The starting design is a 68-residue helical minibinder directed at large ribosomal subunit protein uL23 from Mycobacterium tuberculosis.

Target sequence: MATLADPRDIILAPVISEKSYGLLDDNVYTFLVRPDSNKTQIKIAVEKIFAVKVASVNTANRQGKRKRTRTGYGKRKSTKRAIVTLAPGSRPIDLFGAPA

Starting binder: PPPLSFKEIVRRLFRFLRKAERGEMSARDRRRFWRLYRRVRRDYRGTRRLQILEPLFERIMRLMAANQ

In silico complex, binder last:
């Protein structure tokens, strides 16, 4: 089973920070995504959820292996970030969904 | 002088946001914030850039009001 082909399970939340906010004008969006997702799944999910055209997806993991102290008492779910660049001419994503 | 770039505006707003969250906005900081707000509203009126920035402006204003 394609782990969580449902777009809601792939795209977890937008990332709102100084860096990601600064990219919004360029139609570049940052999302938290399931760690087991790949770039193709993320592209399809974003296109379906937001009705946009995606030019590229770059992913970044934030689990630092070198910092493990070998305590290992619980397996923490890692997170993955997706930096999604929309195609030229695509409509923007409305991250804030303000009511009319 | 040319309008501030979008990224510079975001940088300044996040600096104000961090100060506002800590209750550390001085009277000078508040004056600088309102000046920036008026400038950005004028220079980016009717643009998507202003729509993107509005939630950040509103958050800072709410924090400033709560800290008075």
């Amino acid at each position: 089973m394609a782990t969580l082909a449902d777009p809601r399970d792939i795209i977890l939340a937008p990332v709102i920070s100084e860096k990601s906010y600064g990219l919004l004008d360029d139609n570049v969006y940052t999302f938290l995504v399931r760690p087991d997702s790949n770039k193709t799944q993320i592209k399809i999910a974003v296109e379906k959820i937001f009705a946009v055209k995606v030019a590229s997806v770059n992913t970044a993991n934030r689990q630092g292996k070198r910092k493990r102290t070998r305590t290992g008492y619980g397996k923490r779910k890692s997170t993955k970030r997706a930096i999604v660049t929309l195609a030229p001419g695509s409509r923007p994503i409305d991250l804030f969904g303000a009511p009319a | 002088p040319p309008p501030l770039s979008f990224k510079e505006i975001v940088r300044r707003l996040f600096r104000f946001l961090r100060k506002a969250e800590r209750g550390e906005m001085s009277a000078r900081d508040r004056r600088r914030f309102w000046r920036l707000y008026r400038r950005v509203r004028r220079d980016y009126r009717g643009t998507r850039r202003l729509q993107i920035l509005e939630p950040l402006f509103e958050r800072i204003m709410r924090l400033m009001a709560a800290n008075q």

All structures and binding effects here are computed, not measured, and may be mistaken.

Two binder helices meet the target. From helix 1, Phe6, Val10 and Phe14 lie along the target's short helix around Tyr21, while Lys7 and Arg18 form salt bridges with target Asp26 and Glu18. From helix 3, Ile52 and Leu56 also touch target Tyr21, Arg49 pairs with target Asp25, and Arg48 and Pro55 reach a target loop bearing Pro92 and Phe96.

## Variant 1: R59Y

Arg59, in binder helix 3, has no steady contact with the target. The binder carrying R59Y is predicted to far outperform the starting design and becomes the running best.

Tyr59 rests against target Phe96, probably giving that ring an aromatic partner. Nearby, binder Ile52 gains target Pro92, Leu56 gains Phe96, and Pro55 moves from Phe96 to Asp94. Binder Val10 loses target Gly22, and Arg48 its hydrogen bond to target Tyr29.

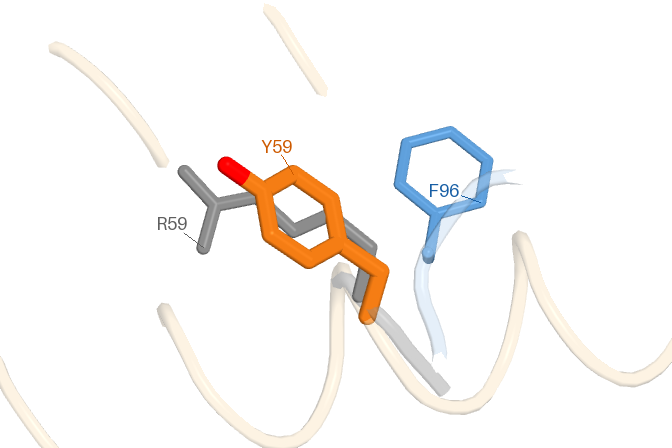
R59Y beside target Phe96, with the old binder laid onto the new pose, the old side chain gray, the new one orange and the target blue. These views use one predicted model apiece and draw its polar contacts as dashes; only those that persist from model to model count as bonds in the text.

## Variant 2: F14P, L56Y, Y59D

Binder Phe14 covers target Ile16, Ser17, Glu18 and Tyr21; Leu56 touches target Tyr21 and shares Phe96 with Tyr59. Applied to the running best, F14P, L56Y and Y59D strongly disfavor predicted binding.

No reliable pose emerges. Proline may disrupt helix 1, tyrosine may crowd the interface, and aspartate suits a phenyl ring poorly, but their effects cannot be separated.

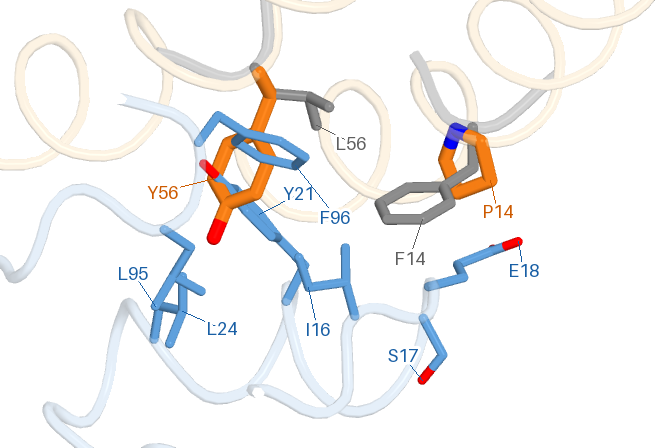
F14P and L56Y laid onto the earlier pose, near target Glu18, Tyr21 and Phe96.

## Variant 3: F6I

Phe6, in binder helix 1, lies over target Gly22 and Asp25. F6I yields a much looser binder in the prediction.

Ile6 keeps only the Asp25 contact. Glycine leaves the target's helical backbone exposed, and a broad ring probably covers it better than a shorter, branched side chain.

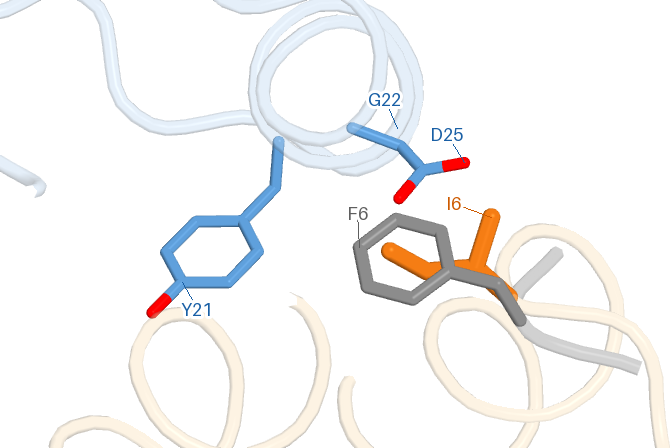
F6I with target Tyr21, Gly22 and Asp25.

## Variant 4: R49Y

Arg49, in binder helix 3, leans against target Asp25 and forms a salt bridge with it. The model suggests that R49Y leaves affinity lower than before.

Tyr49 still touches Asp25, but a neutral ring cannot pair with its charge. The missing salt bridge is the likely cost.

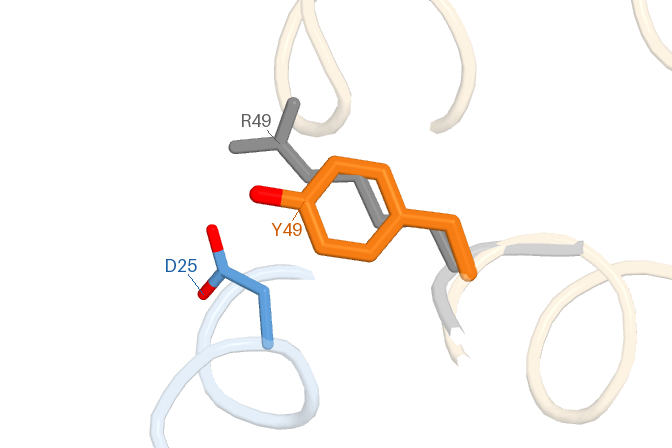
R49Y with target Asp25.

## Variant 5: R49K

Lysine now replaces the same arginine opposite target Asp25. With R49K, the binder's predicted hold is essentially unchanged, and the running best keeps Arg49.

Lys49 preserves both the packing and the salt bridge. Set beside the tyrosine result, this suggests that positive charge matters more here than the group that carries it.

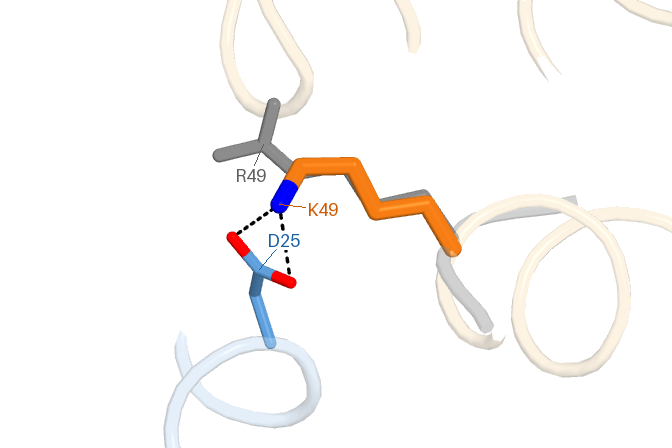
R49K with target Asp25.

## Variant 6: T47S, P55L, Y59H

Thr47 sits in a binder loop without a lasting target contact, while Pro55 and Tyr59 touch target Asp94 and Phe96, respectively. Together, T47S, P55L and Y59H are expected to raise affinity, and all three enter the running best.

Ser47 remains unengaged, Leu55 and His59 inherit their predecessors' partners, and binder Leu56 gains a backbone hydrogen bond to target Tyr21. Removing proline may let helix 3 settle more favorably, although no substitution is tested alone.

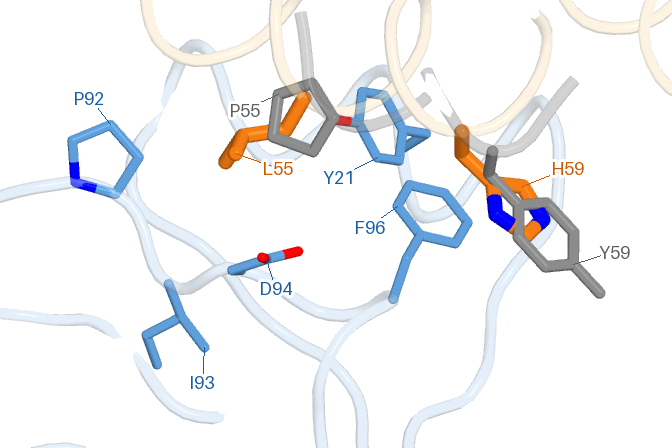
P55L and Y59H near target Tyr21, Asp94 and Phe96.

## Variant 7: R48F, I52F, H59L

Binder Arg48 hydrogen-bonds to target Asn27 and the backbones of Leu24 and Ser90, and touches Pro92. Binder Ile52 meets target Tyr21, Leu24 and Pro92, and His59 meets Phe96. The variant carrying R48F, I52F and H59L is predicted to fall far short of the running best in binding.

The pose shifts. Phe48 keeps only Pro92, Phe52 trades Pro92 for target Pro14, Tyr29 and Leu95, and Leu59 merely grazes target Ile16. Among other rearrangements, binder Phe6 moves from target Gly22 to Leu24. Lost hydrogen bonds and added bulk may both contribute.

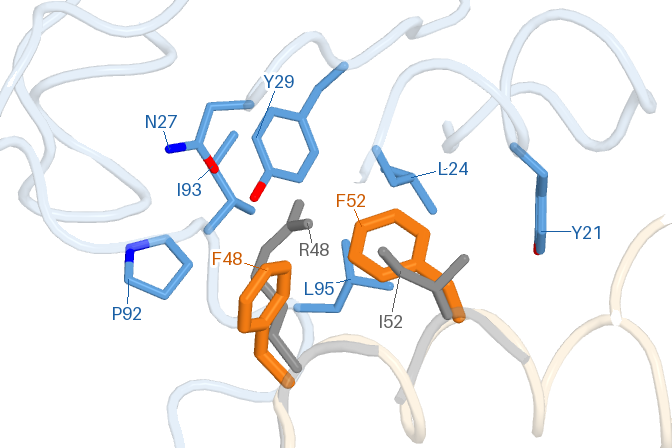
I52F and R48F near target Tyr21, Leu24, Tyr29 and Pro92, with the old binder laid onto the new pose.

## Variant 8: R11K

Arg11, in binder helix 1, rests against target Glu18. Applied to the running best, R11K is roughly neutral for computed binding and is not carried forward.

Lys11 makes the same contact, so either long, positive side chain seems adequate beside this glutamate.

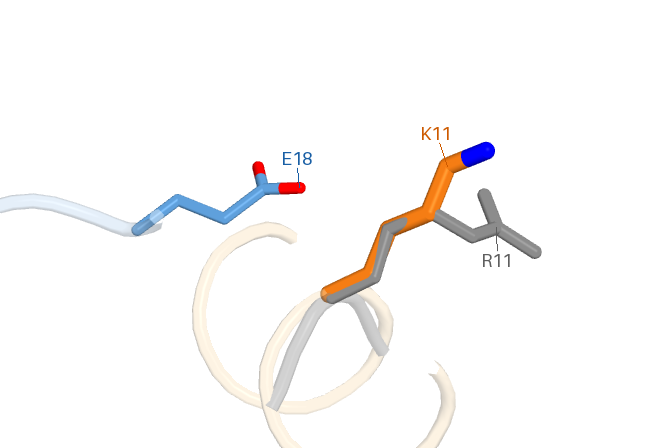
R11K with target Glu18.

## Variant 9: F6K, R11K, L56H

Binder Phe6 covers target Gly22 and Asp25, Arg11 touches Glu18, and Leu56 spans Tyr21 and Phe96. Combining F6K, R11K and L56H yields a far looser binder in the model.

The variant cannot be placed with confidence. Since R11K alone changes little, the likelier cause is putting polar side chains where Phe6 and Leu56 supply nonpolar packing.

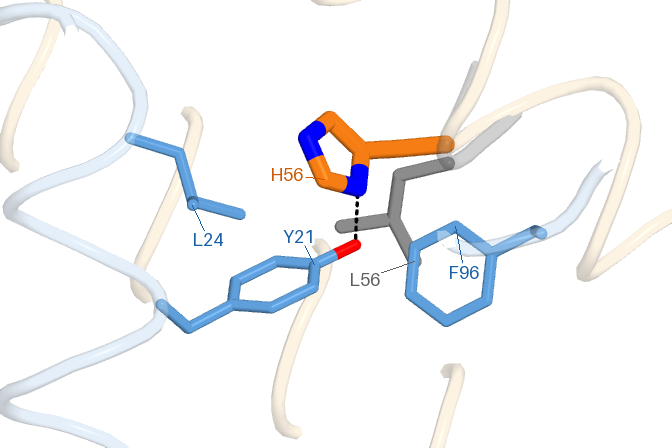
L56H with target Tyr21, Leu24 and Phe96.

## Variant 10: F6R, R11H, H59F

Binder Phe6 and Arg11, which face the target helix, change again, now with His59, the partner of target Phe96. The model suggests that F6R, R11H and H59F leave affinity far lower than before.

There is no dependable pose to inspect. Losing the ring over target Gly22 would fit the earlier results at position 6, but the other substitutions may share the cost.

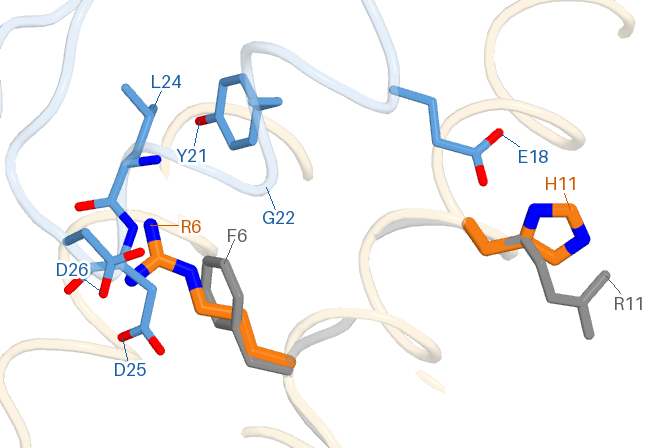
F6R and R11H laid onto the earlier pose, near target Glu18, Gly22 and Asp25.

## Variant 11: V10M

Val10, in binder helix 1, nestles against target Glu18 and Tyr21. With V10M, the predicted hold on the target loosens.

Met10 retains Tyr21 but loses Glu18, and binder Leu56 loses its backbone hydrogen bond to Tyr21. The longer side chain may disturb how that tyrosine sits between the binder's helices.

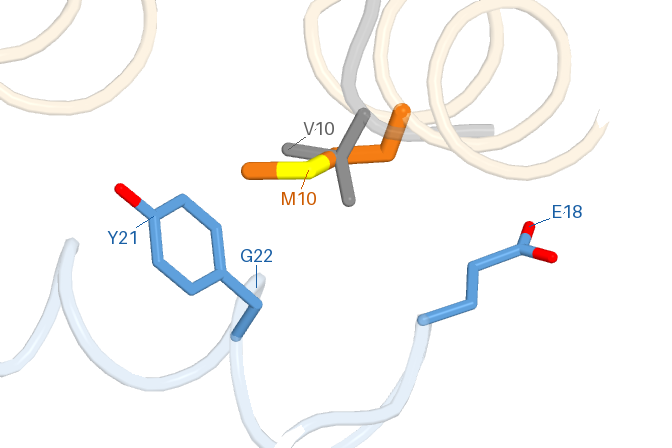
V10M with target Glu18, Tyr21 and Gly22.

## Variant 12: R48F

Binder Arg48, with its hydrogen bonds to target Leu24, Asn27 and Ser90, is now replaced alone. R48F is expected to lower affinity sharply.

Phe48 still touches target Pro92 but makes none of those bonds, suggesting that packing cannot replace arginine's polar network. This substitution could account for much of the loss in variant 7, though that does not clear its companions.

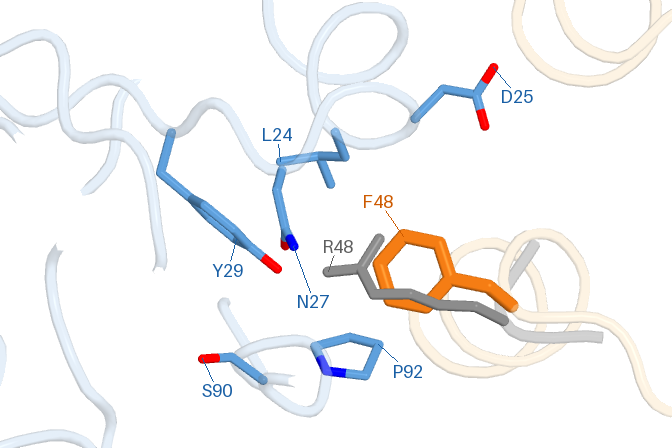
R48F near target Leu24, Asn27, Ser90 and Pro92.

## Variant 13: F14T

Phe14, in binder helix 1, spreads across target Ile16, Ser17, Glu18 and Tyr21. The binder carrying F14T is predicted to bind far more weakly than the running best.

Its placement is too uncertain to assign contacts. Threonine is small, polar and less suited to helices, so it probably leaves this surface poorly covered.

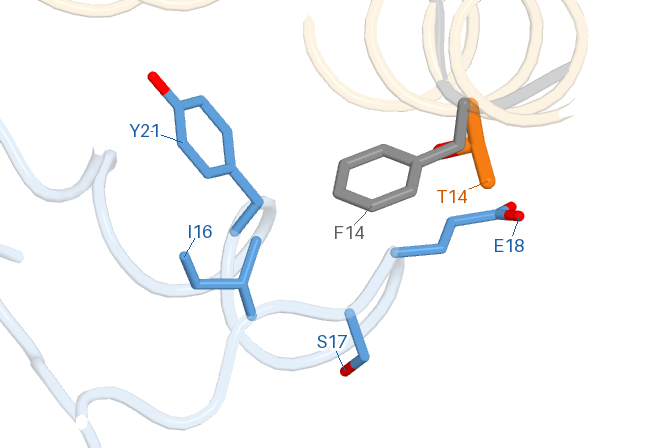
F14T laid onto the earlier pose, with target Ile16, Ser17, Glu18 and Tyr21.

## Variant 14: F14Y

This substitution adds only a hydroxyl to the same ring beside target Ile16 and Tyr21. Applied to the running best, F14Y strongly disfavors modelled binding.

Again no trustworthy pose results, so contacts cannot explain the loss. The hydroxyl may lack room or a hydrogen-bond partner; aromatic character alone appears insufficient.

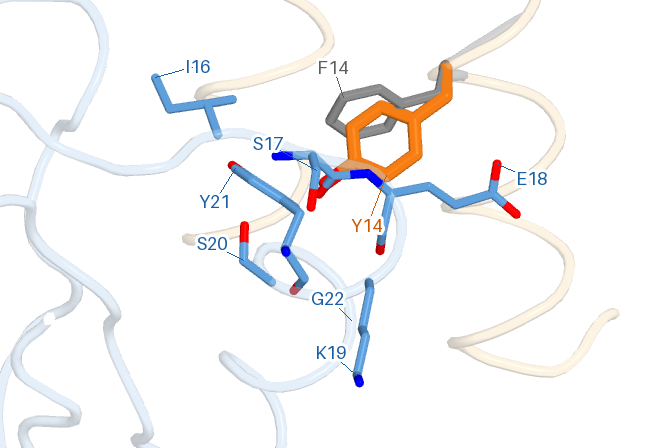
F14Y laid onto the earlier pose, with the target stretch from Ile16 to Gly22.

## Variant 15: V10I, R11N, L56S

Binder Val10 and Arg11 share target Glu18, while Val10 and Leu56 share target Tyr21. Applied together, V10I, R11N and L56S are predicted to yield a much looser binder.

The bound arrangement is unresolved. Serine plausibly removes the nonpolar link between target Tyr21 and Phe96, but extra bulk at binder position 10 or lost charge at 11 could also matter.

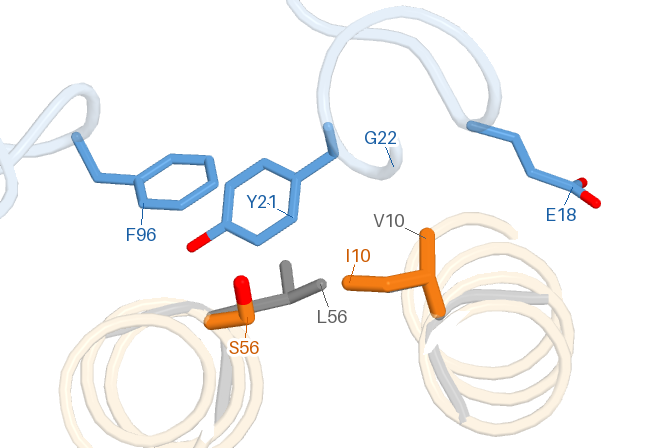
V10I and L56S laid onto the earlier pose, with target Glu18, Tyr21, Gly22 and Phe96.

## Variant 16: I52V, L55V, L56M

Along binder helix 3, Ile52 touches target Tyr21, Leu24 and Pro92, Leu55 touches Asp94, and Leu56 touches Tyr21 and Phe96. The model suggests that I52V, L55V and L56M leave affinity far lower than before.

All three positions keep their partners, Val55 adds target Phe96, and binder Arg48 loses target Pro92. These modest changes hardly explain so large a drop. Valine's weaker preference for helices may contribute.

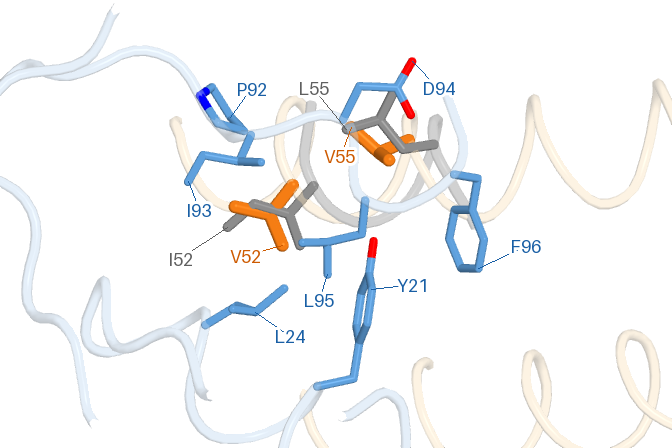
I52V and L55V near target Tyr21, Leu24, Pro92, Asp94 and Phe96.

## What the target wants

The best design overall is variant 6, which carries T47S, P55L and R59H relative to the start and is predicted to bind far better, with a confidently modelled interface.

Final binder: PPPLSFKEIVRRLFRFLRKAERGEMSARDRRRFWRLYRRVRRDYRGSRRLQILELLFEHIMRLMAANQ

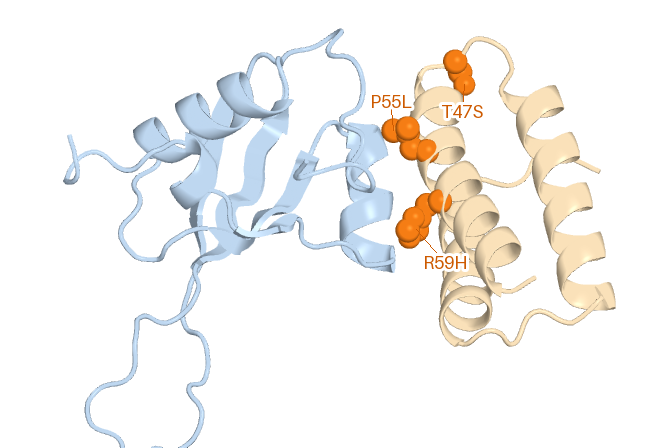
The final complex, with the target pale blue, the binder pale orange and side chains that differ from the start as orange spheres.

The predictions favor closely fitted nonpolar side chains around target Tyr21 and Gly22: phenylalanine at binder positions 6 and 14, and compact valine at 10. Binder Ile52 and Leu56 complete this surface, although they are only changed in combinations. Toward target Asp94 and Phe96, the favored design places leucine at 55 and a ring at 59, where tyrosine improves on arginine and histidine serves in the best combination.

Among polar contacts, the predictions favor binder Arg48 for its hydrogen bonds, a positive charge at 49 opposite target Asp25, and either arginine or lysine at 11. They argue against aromatic replacements at 48 or 49, lengthening Val10, removing the ring at 6, and giving Phe14 even one extra hydroxyl.